# Designing a nanobody against a ferredoxin domain protein

The target is a (2Fe-2S) ferredoxin domain-containing protein from Nitrobacteraceae.

Target sequence: MPAPHPPRADRPYMTIMPPQSSPTIARPKRPPPVLICGKCLSRIDDGKKLKQALKAELKQRAVADGGKRAKLVTTGCLGICPKRAVVTASAATLGRGEYVLMEDRKDVADAMAALMPEEEA

Starting nanobody, numbered sequentially: DVQLVESGGGSVQAGGSLRLSCAASGKDFKDLIFGWFRQAPGKEREGVAAGSSGSTRPYYADSVKGRFTVSLDNAENTVYLQMNSLKPEDTALYYCAAVPAYDDDDDDDYSNYYWGQGTQVTVSS

In silico complex, binder last:
Amino acid sequence: MPAPHPPRADRPYMTIMPPQSSPTIARPKRPPPVLICGKCLSRIDDGKKLKQALKAELKQRAVADGGKRAKLVTTGCLGICPKRAVVTASAATLGRGEYVLMEDRKDVADAMAALMPEEEA
Amino acid sequence: DVQLVESGGGSVQAGGSLRLSCAASGKDFKDLIFGWFRQAPGKEREGVAAGSSGSTRPYYADSVKGRFTVSLDNAENTVYLQMNSLKPEDTALYYCAAVPAYDDDDDDDYSNYYWGQGTQVTVSS
């Protein structure tokens, strides 16, 4: 064991090899998933069609980008339990502490804009 | 069983315009998402734009926003790409592609796409 060095960040006895305890990191090309509350879906009329419409929008975005679609992941309760809306989230919205609520398929285009905002040029 | 035929390519001076067409034959035009892709020599194929006849808005790559417009004609089963303010860097082989909008399965690899043969666009300065 190399002797500890006092308070500076650099240590003369540190091993050259990286630590074996570091976690393995994956960096997929696929965008981060979009989350959708399963309980919310079960409460509203036509929840299956709403989910399908959101999935189709994610697919259309991926086609335009020439990349993989963000997975649409059904979750348990996200801590917001609206009676007549479905709670969704994305990396972008969670980074802002925000959730997007949809009442029906007419909300999907606006929800997509919030969930997956286009980058500024 | 979807066949795609592109047309409308050609040579144009920088600043010019071209309109590409993609005639689709087969079933379920209304159930497909259409994409335009391009590949310049020595580069990987890249997405340009996407649209569908459904209620979704079109999407564009950053490099073409404001210059290119996707439109669809359901009666003619044809997808268009209007290309304005063309630049030499837009020179490429342009492909039309289609993929089912709705499926039961989460596979999204490109092996499920239908592809056209491509139409060449050449923009000279």

Every structure and binding outcome here is a computed prediction, not a measurement.

## Round 1: glycine 51 to proline, tyrosine 59 to leucine, tyrosine 102 to arginine

The binder's Gly51 grazes target Gln60, Tyr59 hydrogen-bonds to target Glu57 and contacts Gln60 and Arg61, and Tyr102 rests on target Gln52 and Ala56. What does replacing them do?

Predicted binding falls sharply, and no reliable complex emerges. Losing both aromatic rings, or kinking CDR2 with proline, may be responsible.

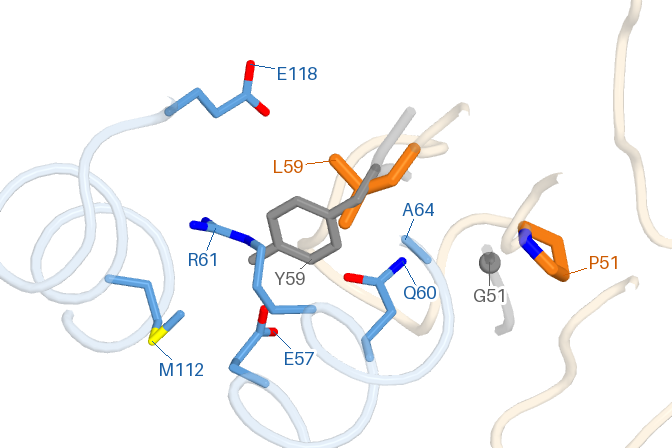
Tyrosine 59 to leucine and glycine 51 to proline (old gray, new orange), with target Glu57, Gln60 and Arg61 (blue). Dashes in these pictures mark polar contacts in a single prediction; some don't hold up in repeat predictions, and the text doesn't count them.

## Round 2: isoleucine 33 to tyrosine, arginine 57 to methionine, aspartate 108 to lysine

CDR1's Ile33 sits against Lys59, Gln60 and Val63 on a target helix. Binder Arg57 hydrogen-bonds through its backbone to target Gln60, and Asp108 pairs with target Arg30. How do the substitutions fare?

The variant is far less likely to bind, by the model, which cannot place it confidently. Tyrosine may crowd the helix, and lysine may repel target Arg30.

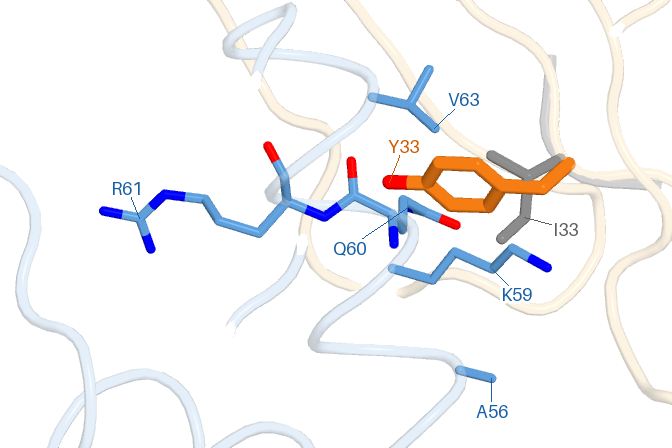
Isoleucine 33 to tyrosine, overlaid on the parent's pose, with target Lys59, Gln60 and Val63.

## Round 3: isoleucine 33 to leucine, glycine 35 to tyrosine

What if the binder's helix-facing Ile33 changes shape while Gly35, which brushes target Val63, gains a ring?

The pair is expected to reduce affinity. Leu33 meets target Ala56 and Gln60, and Tyr35 meets target Gln60 and Val63. The binder shifts, however, and its Ala50 leaves target Val63 and Ala64, perhaps displaced by the added bulk.

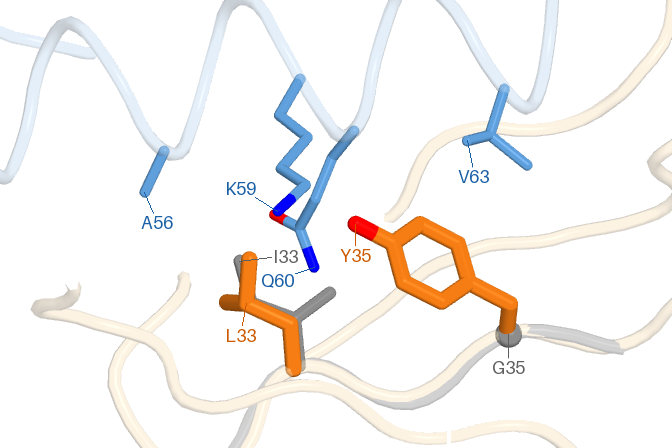
Isoleucine 33 to leucine and glycine 35 to tyrosine, parent overlaid on the new pose, with target Gln60 and Val63.

## Round 4: aspartate 105 to asparagine, aspartate 108 to leucine

In CDR3, Asp105 skims target Lys55 and Asp108 forms a salt bridge with target Arg30. What happens without these two charges?

Predicted binding improves, and this becomes the parent. In a shifted pose, Asn105's backbone hydrogen-bonds to target Lys59. Leu108 lies against target Lys59, Ala62 and Val63 and bonds backbone to backbone with target Gly67. Covering that largely nonpolar patch may help, though neither substitution is tested alone.

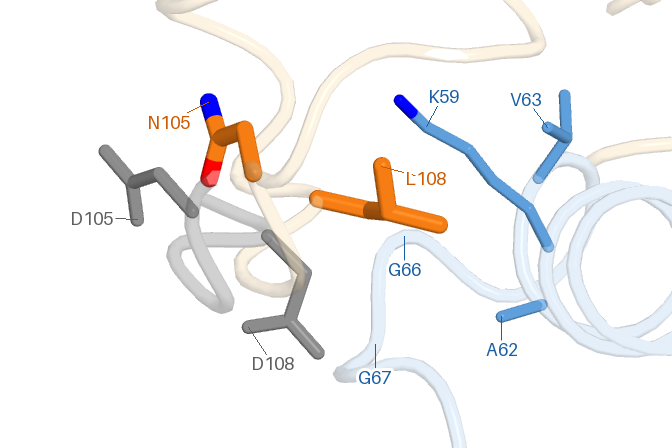
Aspartate 108 to leucine and aspartate 105 to asparagine, old binder overlaid on the new pose, with target Lys59, Val63 and Gly67.

## Round 5: arginine 57 to valine, leucine 108 to tyrosine

Binder Arg57 now also touches target Ala109 and pairs with target Asp110, while Leu108 covers the helix. Does exchanging them matter?

Predicted binding is essentially unchanged, so the parent stays. Val57 keeps the backbone bond to target Gln60 and Tyr108 still touches target Lys59, which may suffice.

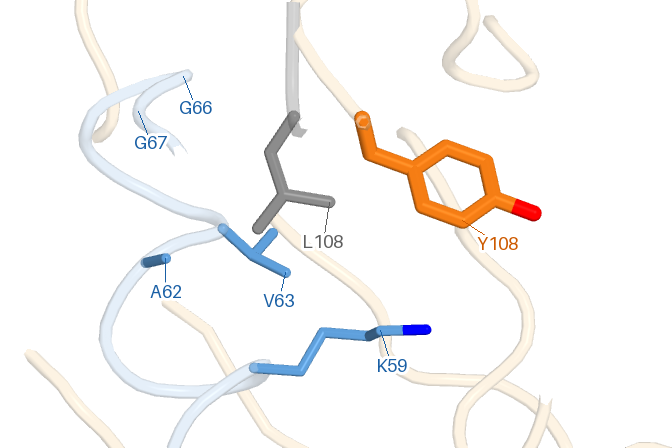
Leucine 108 to tyrosine, with target Lys59, Ala62 and Val63.

## Round 6: aspartate 31 to glutamate, threonine 56 to proline, proline 58 to serine

Binder Asp31 has no lasting contact, Thr56 grazes target Glu57 and Ala109, and Pro58 grazes target Gln60. What comes of changing them?

By the model, the variant is much more likely to bind, and it becomes the parent. Pro56 settles on target Ala109, and binder Val48 gains a backbone bond with target Ala64. Glu31 and Ser58 add no contacts. Moving the proline may reshape CDR2 favorably, but the credit cannot be divided.

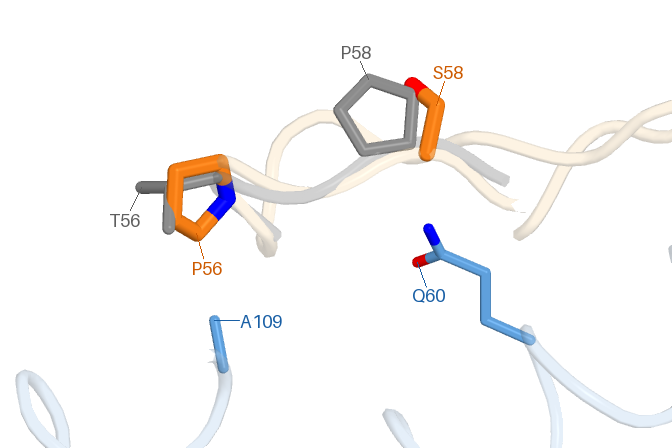
Threonine 56 to proline and proline 58 to serine, with target Gln60 and Ala109.

## Round 7: serine 55 to isoleucine, serine 58 to leucine

Binder Ser55 hydrogen-bonds to target Glu57, and Ser58 just reaches target Gln60. How do hydrophobic replacements compare?

Expected affinity stays about level, and the parent is retained. Ile55 contacts target Ala56, Glu57 and Gln60, possibly offsetting the lost hydrogen bond and CDR2's lost packing against target Ala109.

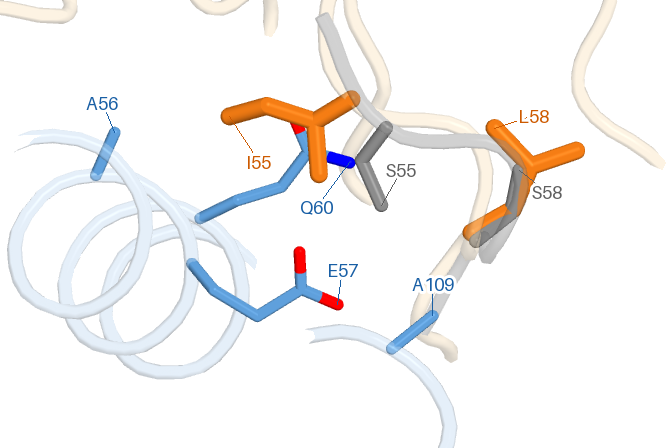
Serine 55 to isoleucine and serine 58 to leucine, with target Ala56, Glu57 and Gln60.

## Round 8: arginine 57 to valine, asparagine 105 to serine

Binder Arg57 contacts target Gln60 and Ala109, and Asn105's backbone bonds to target Lys59. What do smaller residues do?

They reduce predicted binding. Val57 preserves both contacts, but Ser105 loses its bond, and binder Phe37 and Tyr110 leave target Gly66. Together these losses may explain the decline.

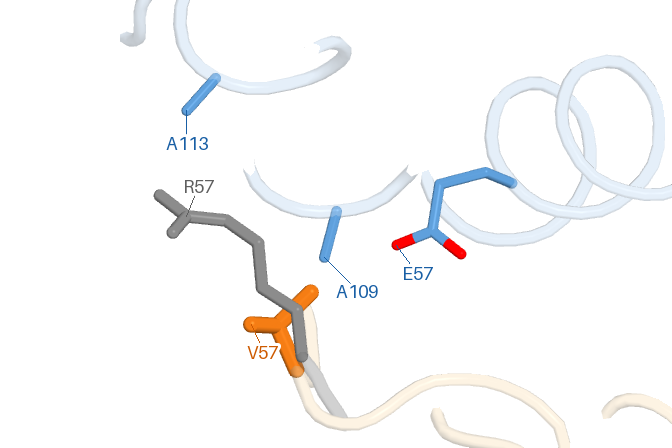
Arginine 57 to valine, with target Glu57, Ala109 and Ala113.

## Round 9: isoleucine 33 to tryptophan, proline 100 to threonine

Binder Ile33 lies on the target helix, where Pro100's backbone hydrogen-bonds to target Lys59. How does the interface respond?

Predicted binding drops steeply, leaving no dependable pose. Tryptophan may be too large, or CDR3 may need proline's rigidity.

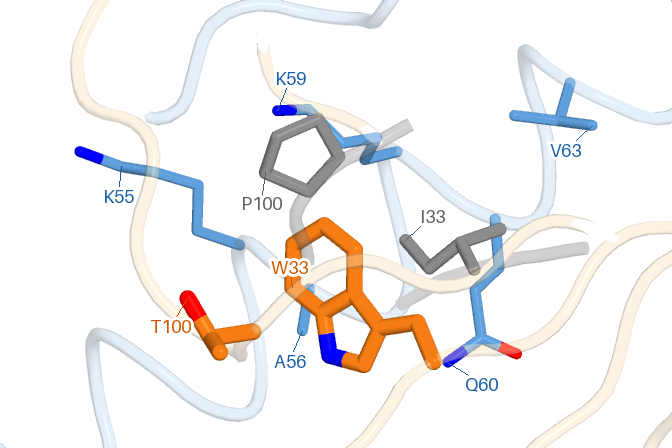
Isoleucine 33 to tryptophan and proline 100 to threonine, with target Lys59, Gln60 and Val63.

## Round 10: proline 56 to tyrosine, leucine 108 to lysine

Binder Pro56 rests on target Ala109, and Leu108 on target Lys59. What do a ring and a positive charge bring?

The model rates this variant less likely to bind. Tyr56 finds no stable partner and Lys108 only brushes target Lys68. Both packing contacts disappear, and lysine probably suits this basic region poorly.

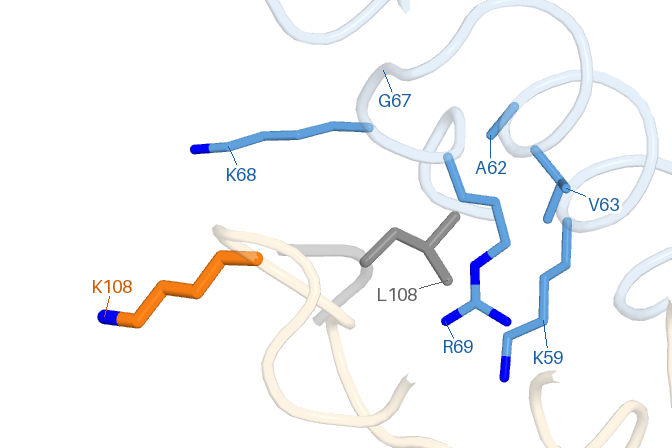
Leucine 108 to lysine, with target Lys59, Lys68 and Arg69.

## Round 11: alanine 101 to glycine, tyrosine 113 to valine

In CDR3, Ala101 skims target Ala56 and Lys59, while Tyr113 leans on target Val63. What follows from trimming both?

A large loss of affinity is expected, and the binder's placement becomes uncertain. Valine may not reach target Val63, and glycine may loosen the loop.

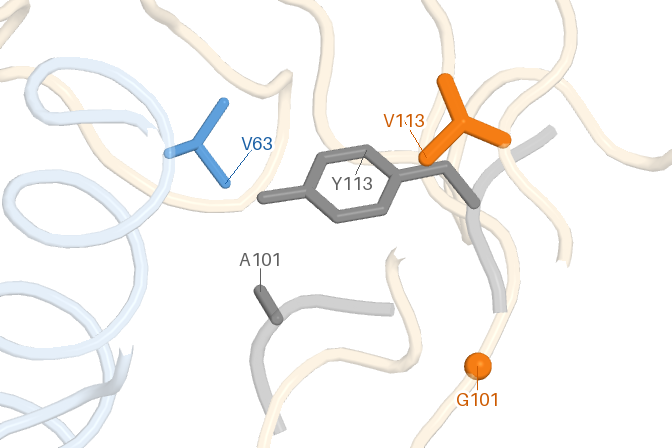
Tyrosine 113 to valine and alanine 101 to glycine, with target Val63.

## Round 12: phenylalanine 34 to leucine, arginine 57 to tryptophan

Binder Phe34 hardly reaches target Val63, and Arg57 meets target Gln60 and Ala109. What if one loses a ring and the other turns aromatic?

Predicted binding is greatly reduced. Leu34 has no persistent contact, while Trp57 keeps arginine's and adds a hydrogen bond to target Ala109's backbone. Framework contacts with target Ala64 and Gly66 vanish, but the contacts do not readily explain so large a drop.

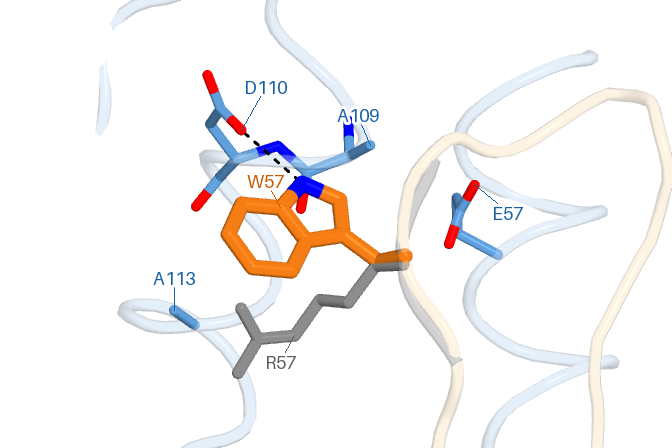
Arginine 57 to tryptophan, with target Glu57, Ala109 and Asp110.

## Round 13: serine 58 to histidine, leucine 108 to glutamate

Binder Ser58 grazes target Gln60, and Leu108 touches target Lys59 near a basic loop. Does an acid belong there?

The substitutions are expected to reduce affinity, although Glu108 forms a salt bridge with target Arg69 and His58 remains peripheral. Charge pairing may not repay the lost hydrophobic contact.

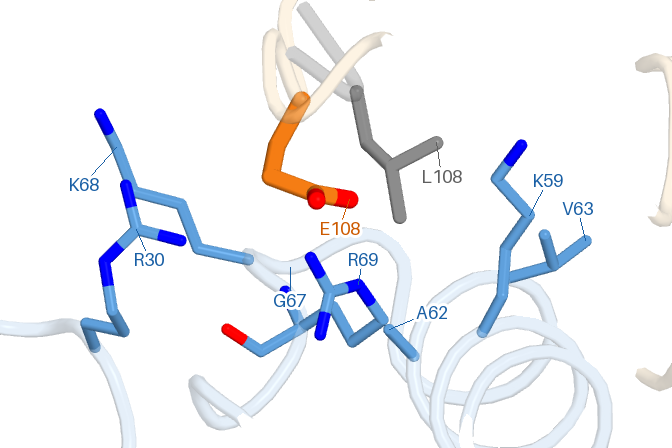
Leucine 108 to glutamate, with target Lys59, Lys68 and Arg69.

## Round 14: serine 52 to phenylalanine, asparagine 105 to aspartate

Binder Ser52 hydrogen-bonds to target Gln60, as Asn105's backbone does to target Lys59. What happens when both are replaced?

The pair is expected to enhance affinity, giving a new parent. Phe52 lies against target Gln60, while the restored Asp105 only skims target Lys59 and Arg69. The backbones of binder Ala50 and Tyr60 gain bonds to target Gln60 and Arg61, suggesting a better seat on the helix.

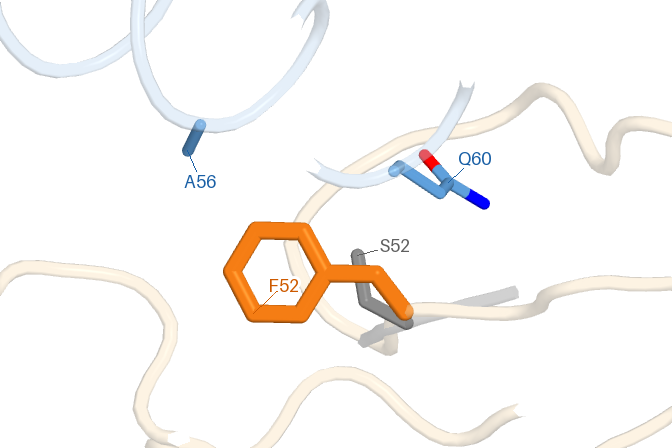
Serine 52 to phenylalanine, with target Ala56 and Gln60.

## Round 15: tyrosine 59 to lysine, valine 99 to tryptophan

Binder Tyr59 hydrogen-bonds to target Glu57 and also contacts Gln60, Arg61 and Met112; binder Val99 touches target Lys59. How do their replacements do?

Binding becomes far less likely, by the model. The new lysine pairs with target Glu57 and bonds to Gln60, and Trp99 contacts target Val63. A salt bridge may be a poor substitute for tyrosine's broad packing, and tryptophan may crowd binder Ile33, which loses target Val63.

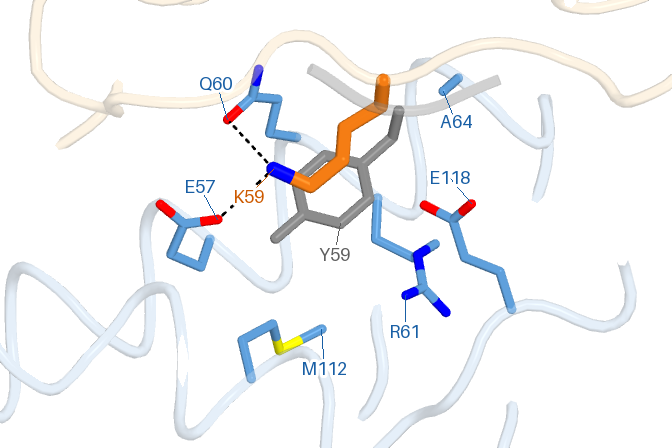
Tyrosine 59 to lysine, with target Glu57, Gln60, Arg61 and Met112.

## Round 16: isoleucine 33 to tyrosine, alanine 50 to tyrosine, arginine 57 to histidine

Binder Ile33 and Ala50 both press against target Gln60 and Val63, while Arg57 contacts target Gln60 and Ala109. What effect do three rings have?

Predicted binding is strongly reduced, with no trustworthy pose. The tyrosines probably overfill the space against the helix.

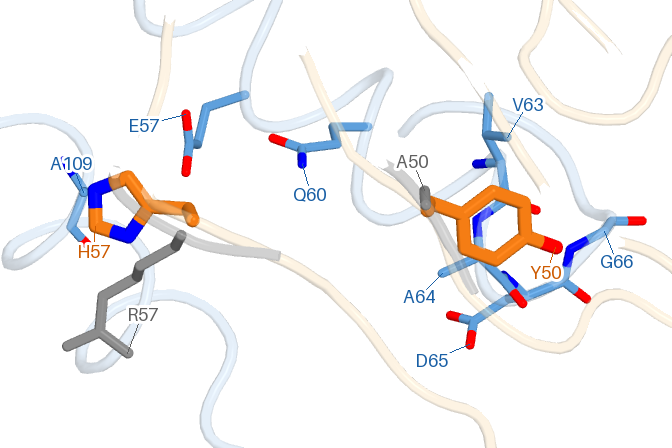
Arginine 57 to histidine and alanine 50 to tyrosine, overlaid on the parent's pose, with target Gln60, Val63 and Ala109.

## The final design

The best design comes from round 14, with a confidently modelled interface and much better predicted binding than the start. It carries aspartate 31 to glutamate, serine 52 to phenylalanine, threonine 56 to proline, proline 58 to serine and aspartate 108 to leucine.

Final sequence: DVQLVESGGGSVQAGGSLRLSCAASGKDFKELIFGWFRQAPGKEREGVAAGFSGSPRSYYADSVKGRFTVSLDNAENTVYLQMNSLKPEDTALYYCAAVPAYDDDDDLDYSNYYWGQGTQVTVSS

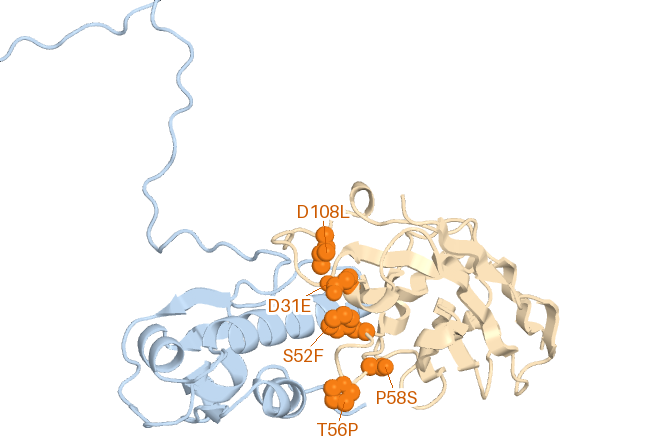
The final complex, with the target pale blue, the binder pale orange and substituted side chains as orange spheres.

## What this target wants

The predictions favor close packing along the target helix around Lys59, Gln60 and Val63. Because substitutions come in groups, individual preferences are inferences. On the binder, they point to compact nonpolar residues at Ile33, Ala50 and Val99, aromatics at Phe37, Phe52, Tyr59, Tyr102 and Tyr113, and Pro56 against target Ala109.

In CDR3, Asp103, Asp104, Asp106 and Asp107 pair with the target's lysines and arginines, yet position 108 fares better with leucine or tyrosine than with either charge. The predictions argue against bulky rings at binder positions 33, 35, 50 and 99, and against giving up the tyrosines that line the helix.